The surface this binder covers is mostly helical, with small and nonpolar side chains in the middle and charged ones around the rim. It belongs to a DUF982 domain-containing protein from Pseudomonas-unrelated soil-type bacterium Pseudaminobacter manganicus, and the sequence shown may be just one domain. Every structure and binding outcome here comes from prediction, and none from measurement.

Target: MNRLQFFSSVRVSRGSGHPVEDIENVAEALAFLREWPVGRRGPVYRCAFNCCSAAMAMQMTAEEARKSFTGFARITGLLVDSGTPPLPVGREAKPGTLAH

Starting design, an 82-residue minibinder: MSEEEREERMLRLLLNRLALRLFDAYDKGRSFAEVRREAERVLRRISRRDGGRYDPQIREFEEFMDAIEEKAEEEEERERER

Computed backbone of the complex, before any changes:
């Protein structure tokens, strides 16, 4: 299976109480989209799915698919901003945060 | 592959490329309306060239452009209310 790697992951969460998911390649983006509720598959979903599918068919690049998936995630409200993550949850540590 | 199948595949690739430009304009805060106007000019040319054969696919893409534009307007309204 051809997995098209992203230069950087797209971090998403389905909402409060759901884990943060790191989407690192086109295959993972498609898997996320295939699990998306059927009743919420509007025109933005369809365009992102089409772009990711085109990348799997080598008609678009992995970074182009990443851009489309990020757009879908931003518009749908799924993106997790990792610039200033809450420290108490311990889900991710960055340089400059108190890790220990 | 028939000529019609080839034409439909090429249209899908064009629509995917236009979608990326619109996603990028939205993400970067550029004038979405400018990019949308360019896309509409391209789509009108295709509709005239093909006698409206692919207007259902174009109409579906216009729904996509409407959806992004609506979200962009909602975000601008929230920014003014801060």
């Amino acid at each position: 299976m051809n997995r098209l790697q992203f230069f950087s992951s797209v971090r998403v969460s389905r909402g409060s109480g759901h884990p943060v998911e790191d989407i690192e390649n086109v295959a993972e983006a498609l898997a996320f989209l295939r699990e998306w509720p059927v009743g919420r598959r509007g025109p933005v979903y369809r365009c992102a799915f089409n772009c990711c599918s085109a990348a799997m068919a080598m008609q678009m690049t992995a970074e182009e698919a990443r851009k489309s998936f990020t757009g879908f995630a931003r518009i749908t409200g799924l993106l997790v901003d990792s610039g200033t993550p809450p420290l108490p949850v311990g889900r991710e540590a960055k340089p400059g945060t108190l890790a220990h | 592959m028939s000529e019609e199948e080839r034409e439909e595949r090429m249209l899908r690739l064009l629509l995917n490329r236009l979608a990326l430009r619109l996603f990028d304009a939205y993400d970067k805060g550029r004038s979405f309306a400018e990019v949308r106007r360019e896309a509409e000019r391209v789509l009108r040319r295709i509709s005239r060239r093909d006698g409206g054969r692919y207007d259902p696919q174009i109409r579906e893409f216009e729904e996509f452009m409407d959806a992004i534009e609506e979200k962009a307007e909602e975000e601008e309204e929230r920014e003014r209310e801060r």

At the outset, the binder's first helix lays Leu20 against target Met60, Glu64 and Ser68, and Phe23 against target Val44, Cys47, Ser68, Gly71 and Ile75. From the third helix, Phe64 covers target Pro43, Val44 and Cys47. Salt bridges reach the target's Arg46, Glu64, Lys67 and Arg74. Each step makes substitutions in the best binder so far, the parent, and is judged against it.

The first step changes arginine 12 to glutamine, glutamate 60 to aspartate and isoleucine 68 to valine, and the predicted effect is positive. Gln12 still only grazes target Asn50, Asp60 keeps the salt bridge to target Arg46, and the smaller Val68 still meets target Ile75. These contacts do not explain the gain or assign it to one substitution. All three carry forward.

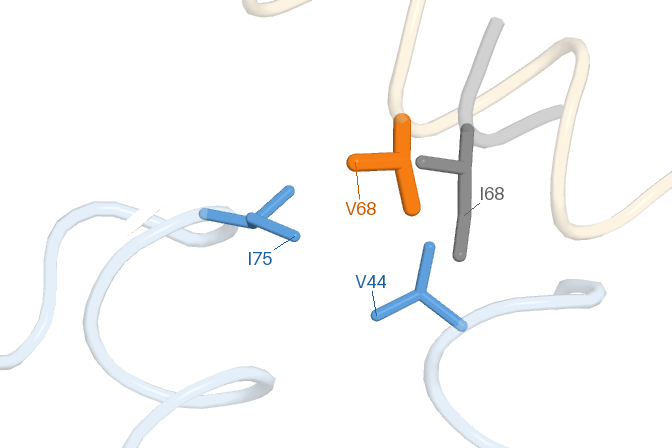
Isoleucine 68 to valine near target Val44 and Ile75, with the old side chain gray, the new one orange and target residues blue. In every panel, a dashed line is a polar contact in that particular model; the text goes by what most predictions agree on, which may be fewer bonds.

With valine 35 to alanine and alanine 67 to isoleucine, computed binding goes up. Position 35, on the second helix, has no lasting target contact in either form. Ala67 hardly reached target Pro43 and Val44, whereas Ile67 rests on both and on His100. Better cover of that nonpolar patch is the likely reason, though the substitutions are not separated. This becomes the parent.

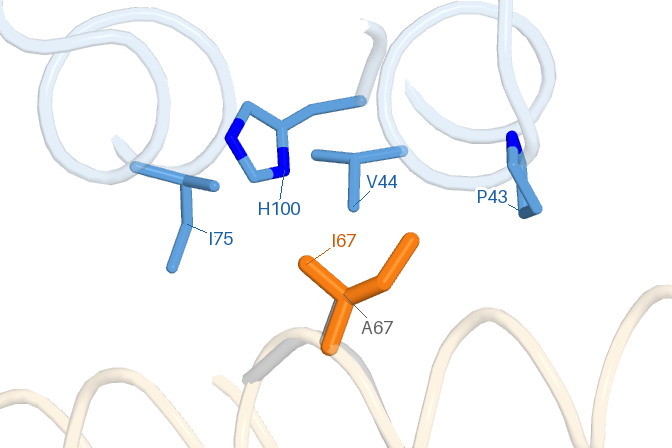
Alanine 67 to isoleucine by target Pro43, Val44, Ile75 and His100, with the old binder laid onto the new pose.

Isoleucine 67 to proline is strongly disfavored by the calculation. The residue keeps target Val44 but loses Pro43 and His100. Proline also lacks the backbone hydrogen that a helix needs, so it probably disturbs the third helix too. Ile67 stays.

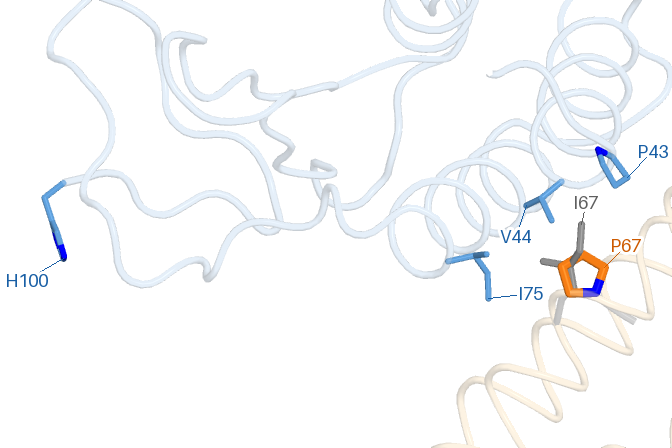
Isoleucine 67 to proline, with target Pro43, Val44, Ile75 and His100.

Changing asparagine 16 to histidine gives a design expected to be a weaker binder. Histidine meets the same target residues, Asn50, Cys51 and Met60, while binder Gln12 loses its packing on Asn50 and binder Arg9 gains a hydrogen bond to target Gln59. The ring may fit less well than the compact amide, and Asn16 is retained.

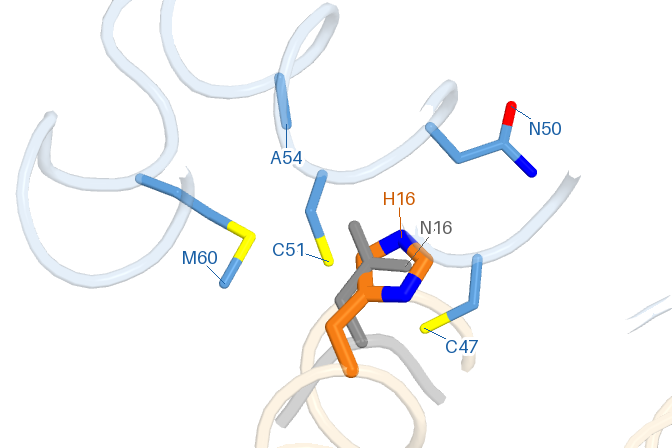
Asparagine 16 to histidine among target Cys47, Asn50, Cys51, Ala54 and Met60.

The next step combines glutamine 12 to leucine, leucine 20 to methionine and phenylalanine 64 to tryptophan, with a negative predicted effect. Leu12 only brushes target Asn50. Met20 keeps target Met60, Glu64, Lys67 and Ser68, and Trp64 keeps target Pro43, Val44 and Cys47. The longer and larger side chains find no new partners, but no single culprit emerges. The parent stands.

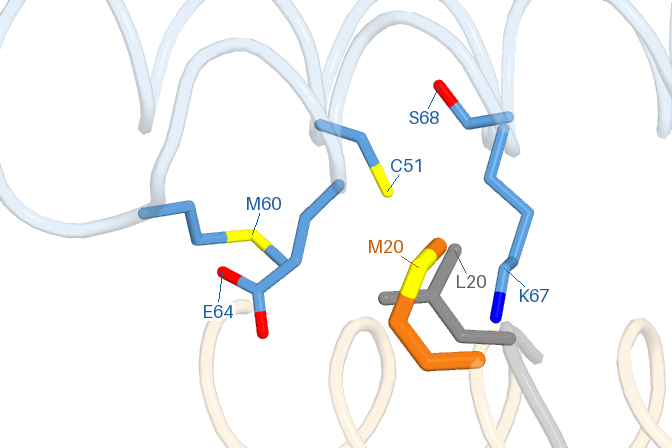
Leucine 20 to methionine beside target Cys51, Met60, Glu64, Lys67 and Ser68.

For phenylalanine 64 to proline with arginine 82 to leucine, computed binding falls sharply. Pro64 still touches target Pro43, Val44 and Cys47, but binder Asp60 loses its bridge to target Arg46. The terminal residue 82 gives up only a glancing contact with target Pro88. A proline replacing an aromatic ring within a helix is the likelier cause. Neither is kept.

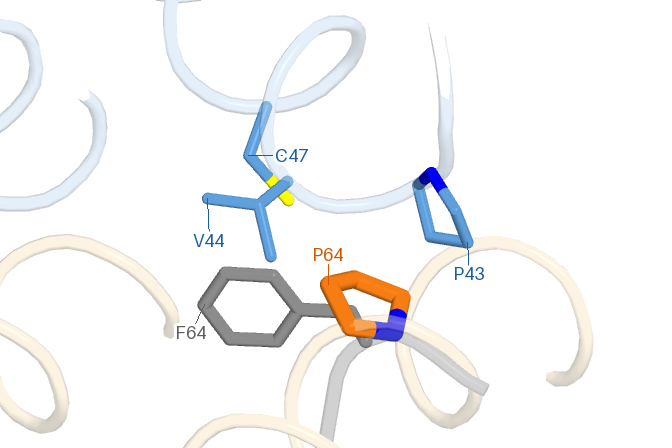
Phenylalanine 64 to proline against target Pro43, Val44 and Cys47.

Glutamine 12 to aspartate and aspartate 60 to leucine together leave predicted binding about level. Asp12 lets go of target Asn50, and Leu60 cannot form the salt bridge to target Arg46. Binder Phe23 meanwhile gains target Cys47 and Ala48. The lost contacts seem dispensable or offset, and the parent remains.

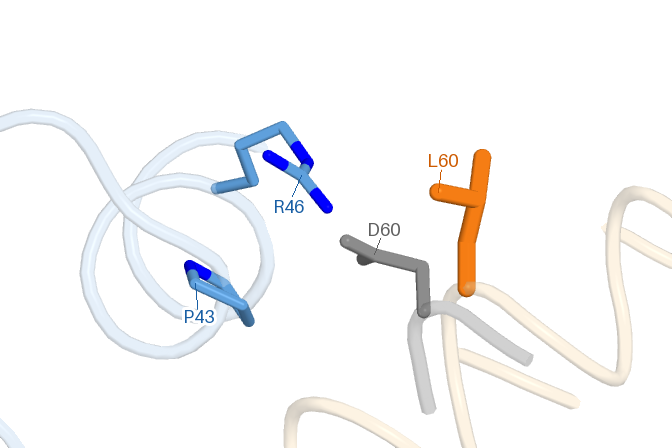
Aspartate 60 to leucine near target Pro43 and Arg46.

A design carrying leucine 13 to phenylalanine, alanine 19 to asparagine and tyrosine 26 to lysine is predicted to bind far more weakly. Phe13 largely loses the leucine's packing on target Gln59 and Met60. Lys26 abandons target Arg74 and Ile75, perhaps repelled by the arginine, and binder Asp27 loses its bridge to Arg74. A new hydrogen bond from Asn19 to target Ser68 does not compensate. Any of the three could be responsible, and all are dropped.

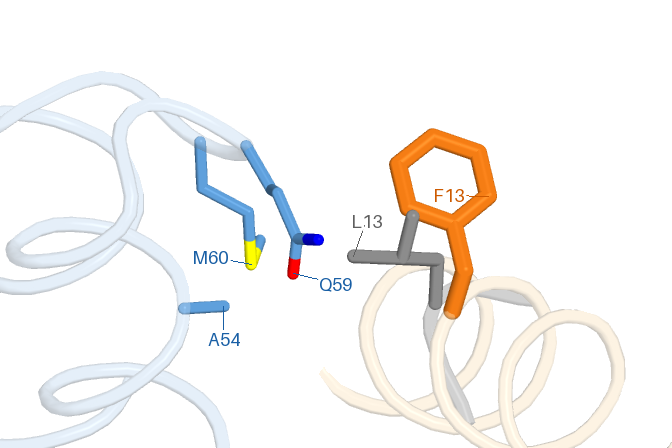
Leucine 13 to phenylalanine, with target Ala54, Gln59 and Met60.

Changing glutamate 62 to glutamine and glutamate 63 to arginine makes little predicted difference. Position 62 makes no regular target contact, and Arg63 leans on target Pro43 as the glutamate did. That contact probably uses the side chain's carbon stem, whatever its charge. The parent is unchanged.

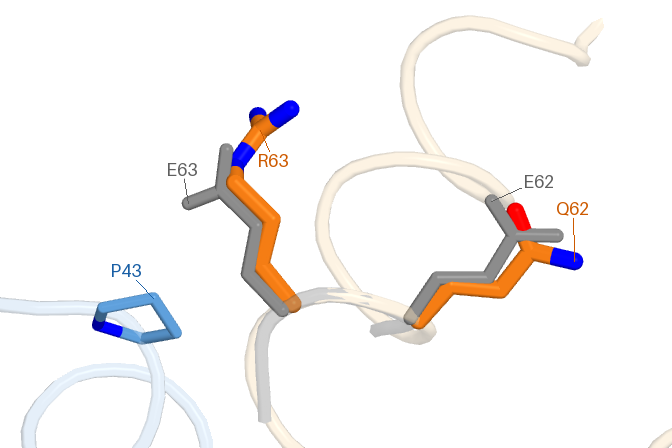
Glutamate 63 to arginine and glutamate 62 to glutamine, with target Pro43.

Valine 68 to tryptophan has a large negative predicted effect. The indole adds target Gly71 to the existing Ile75 contact, but binder Leu13, Leu20 and Ile67 lose target Met60, Lys67 and His100, respectively. Such scattered losses suggest that the bulky ring shifts the binder's seating. Val68 stays.

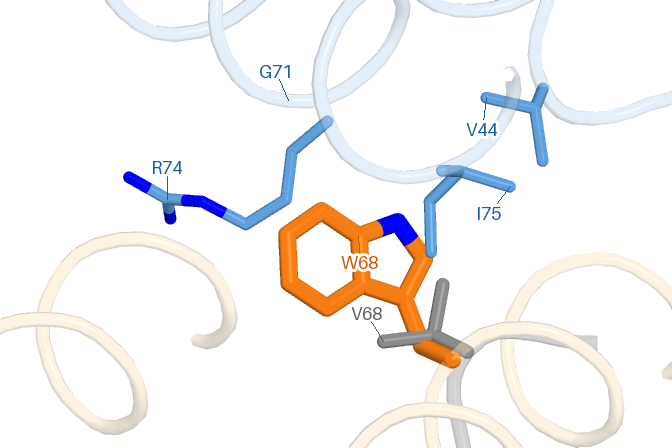
Valine 68 to tryptophan among target Val44, Gly71, Arg74 and Ile75.

Computed binding holds roughly steady with glutamate 63 to methionine. Methionine also lies on target Pro43, so negative, positive and uncharged long side chains all appear acceptable here. The parent keeps its glutamate.

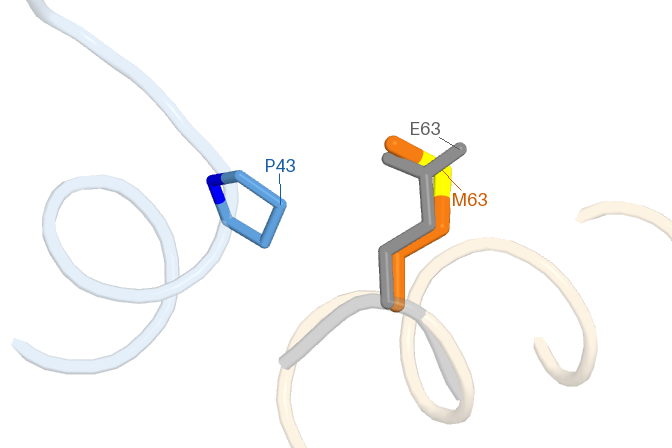
Glutamate 63 to methionine beside target Pro43.

The calculation disfavors the combination of glutamate 63 to glutamine, phenylalanine 64 to threonine and lysine 71 to glutamate. Gln63 leaves target Pro43, Thr64 keeps Pro43 but loses Val44 and Cys47, and residue 71 moves from target Ile75 to Val44. Thinner cover of the nonpolar patch plausibly accounts for the decline, though no substitution is isolated. The set is discarded.

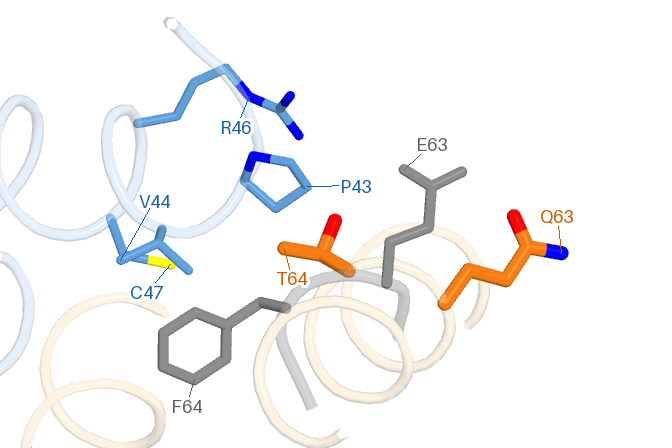
Phenylalanine 64 to threonine and glutamate 63 to glutamine, with target Pro43, Val44, Arg46 and Cys47.

Pairing phenylalanine 64 to tryptophan with lysine 71 to leucine yields what is expected to be a much weaker binder. Both residues keep their target partners, Pro43, Val44 and Cys47 for Trp64 and Ile75 for Leu71. Binder Phe23 gains target Ile75 as binder Tyr26 loses it. The contacts hardly explain so large a drop, although both Trp64 designs have fared poorly. The parent stands.

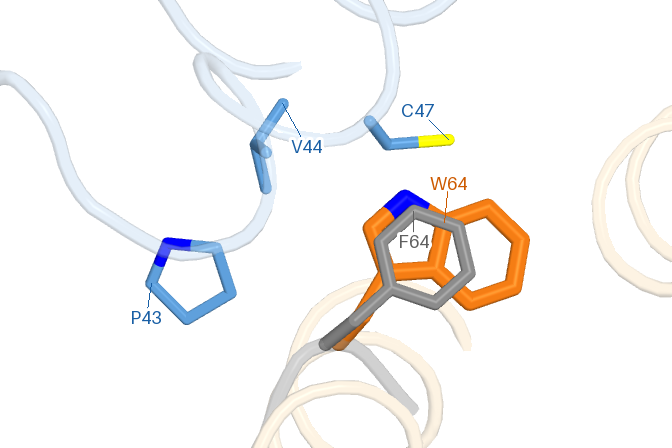
Phenylalanine 64 to tryptophan against target Pro43, Val44 and Cys47.

With leucine 20 to valine, the design is predicted to bind more tightly. Valine gives up target Met60 and Ser68, keeps Glu64 and Lys67, and gains Cys51. Binder Ala19 now rests on target Cys47, and binder Phe23 on Cys47 and Ala48. The shorter side chain may let the first helix settle closer, outweighing the loss of binder Asp60's bridge to target Arg46. This is the new parent.

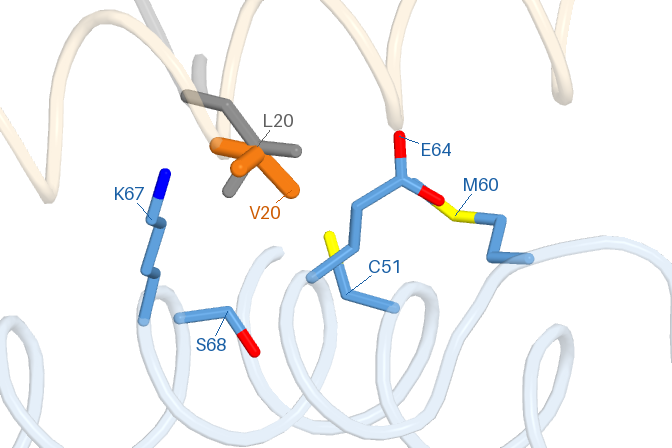
Leucine 20 to valine among target Cys51, Met60, Glu64, Lys67 and Ser68.

The predicted effect of arginine 17 to leucine, aspartate 27 to glutamate and glutamate 63 to arginine is about neutral. Leu17 packs against target Met60, which the arginine only skimmed. Glu27 switches its salt bridge from target Arg74 to Arg66, and Arg63 stays on target Pro43 but approaches the like-charged Arg46. Gains and losses may cancel, and none is adopted.

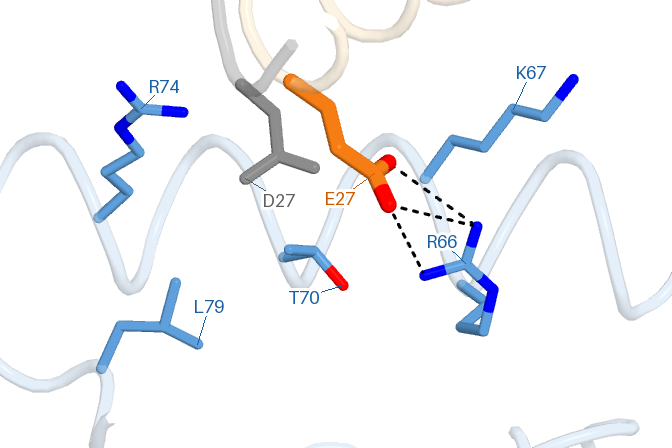
Aspartate 27 to glutamate, with target Arg66, Lys67, Thr70, Arg74 and Leu79.

Computed binding goes down steeply with arginine 17 to asparagine and alanine 19 to glutamine. Position 17 remains marginal. Gln19 hydrogen-bonds to target Ser68 and the backbone of Cys47, but binder Val20 loses target Cys51 and binder Phe23 loses target Val44 and Cys47. The new bonds appear to come at the cost of close packing, and the parent is retained.

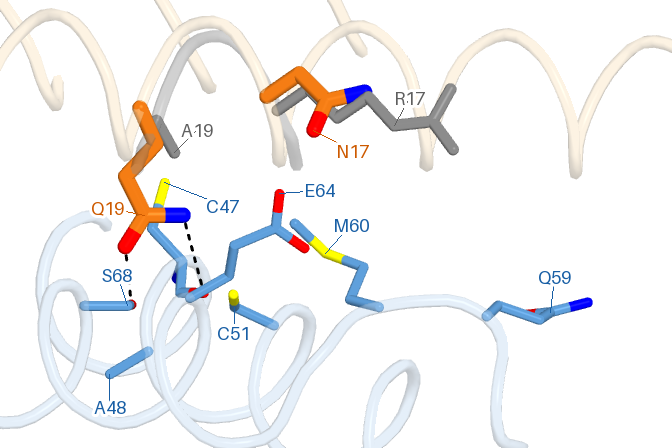
Alanine 19 to glutamine and arginine 17 to asparagine, with target Cys47, Ala48, Cys51, Gln59, Met60, Glu64 and Ser68.

Together, aspartate 24 to glutamine, phenylalanine 61 to isoleucine and lysine 71 to phenylalanine are predicted to weaken binding. Gln24 still touches target Lys67 but lacks the charge for a salt bridge, and Ile61 scarcely reaches target Cys47, where the ring had packed. Phe71's firmer contact with target Ile75 seemingly cannot repay these losses. All three are set aside.

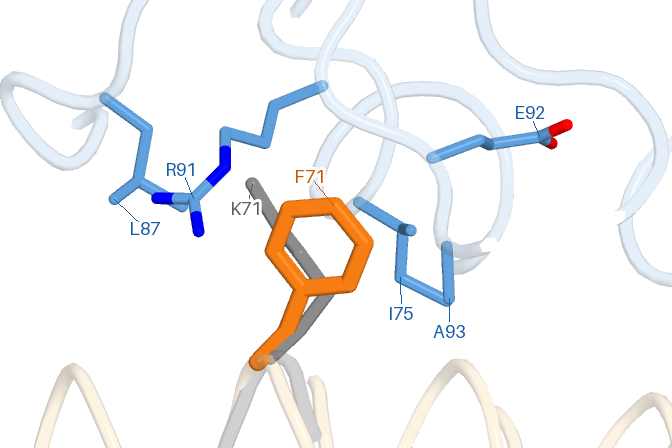
Lysine 71 to phenylalanine, with target Ile75, Leu87, Arg91, Glu92 and Ala93 and the old binder laid onto the new pose.

Alanine 19 to methionine is heavily disfavored by the calculation. Methionine still meets target Cys47, but binder Val20 loses target Cys51 and binder Phe23 loses target Ala48 and Phe72, while salt bridges form to target Arg46 and Arg74. This lone substitution suggests that position 19 has little spare room, even for a flexible nonpolar chain. Ala19 stays.

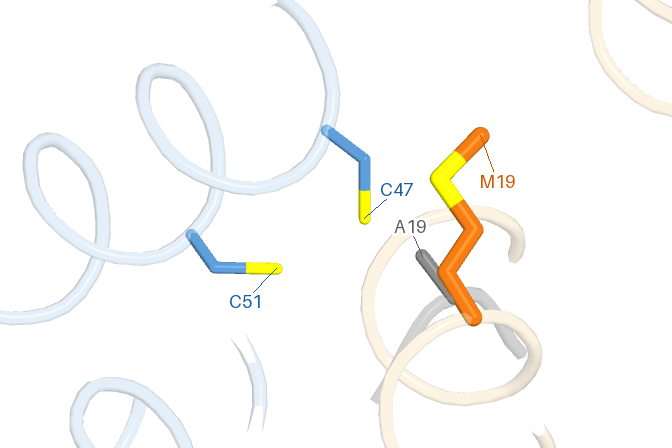
Alanine 19 to methionine beside target Cys47 and Cys51.

Alanine 19 to isoleucine with aspartate 27 to glycine is expected to give a far weaker binder. Ile19 reaches target Cys51 as well as Cys47, but binder Phe23 loses target Ala48 and binder Phe61 loses Cys47. Gly27 forfeits the bridge to target Arg74 and may loosen its helix. Crowding at 19 fits the earlier results, though either substitution could contribute. Neither is kept.

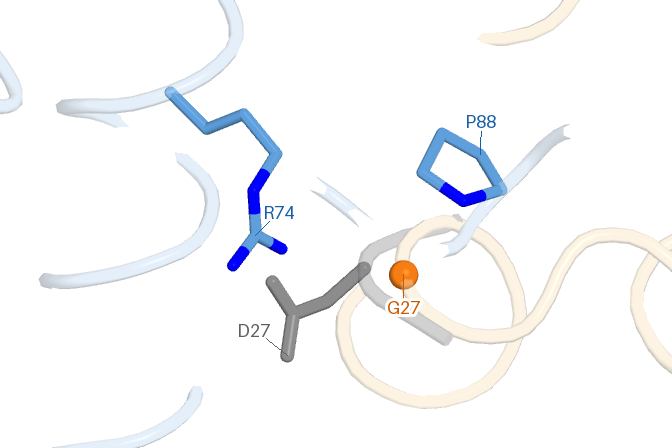
Aspartate 27 to glycine, with target Arg74 and Pro88 and the old binder laid onto the new pose.

The best design is therefore the parent made by leucine 20 to valine, which also carries Gln12, Ala35, Asp60, Ile67 and Val68. It is predicted to bind far more tightly than the starting design, and its interface is modelled with confidence.

Final design: MSEEEREERMLQLLLNRLAVRLFDAYDKGRSFAEARREAERVLRRISRRDGGRYDPQIRDFEEFMDIVEEKAEEEEERERER

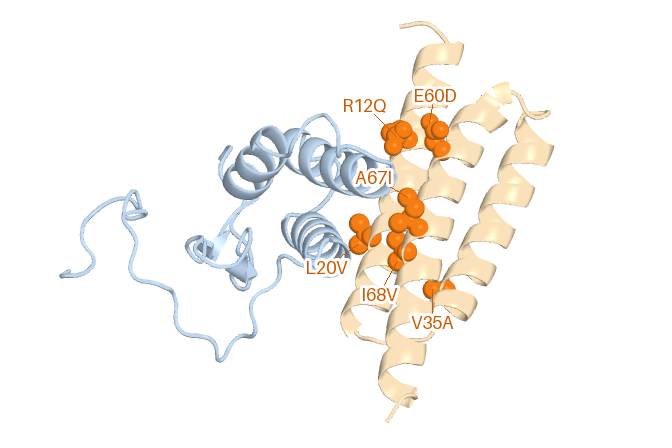
The whole final complex, with the target pale blue, the binder pale orange and side chains that differ from the start as orange spheres.

The predictions favor a close nonpolar fit to this target. Binder Phe23, never varied, sits at the center, against target Val44, Cys47, Ala48, Ser68, Gly71, Phe72 and Ile75. Beside it they favor small side chains, alanine at 19 and valine at 20, with asparagine preferred to histidine at 16. On the third helix they favor phenylalanine at 64 and isoleucine at 67 over target Pro43 and Val44, and a modest aliphatic residue at 68 against target Ile75.

Around this core, binder Leu13, Tyr26 and Phe61 add packing, and Asp24 and Asp27 pair with target Lys67 and Arg74. These look worth keeping, though each was changed only alongside other residues. Binder positions 12, 60, 62 and 63 appear more forgiving, and a bridge to target Arg46 seems optional. The calculation argues against anything larger than alanine at 19, even when it adds hydrogen bonds, against proline in the third helix, and against tryptophan at 68 and probably at 64.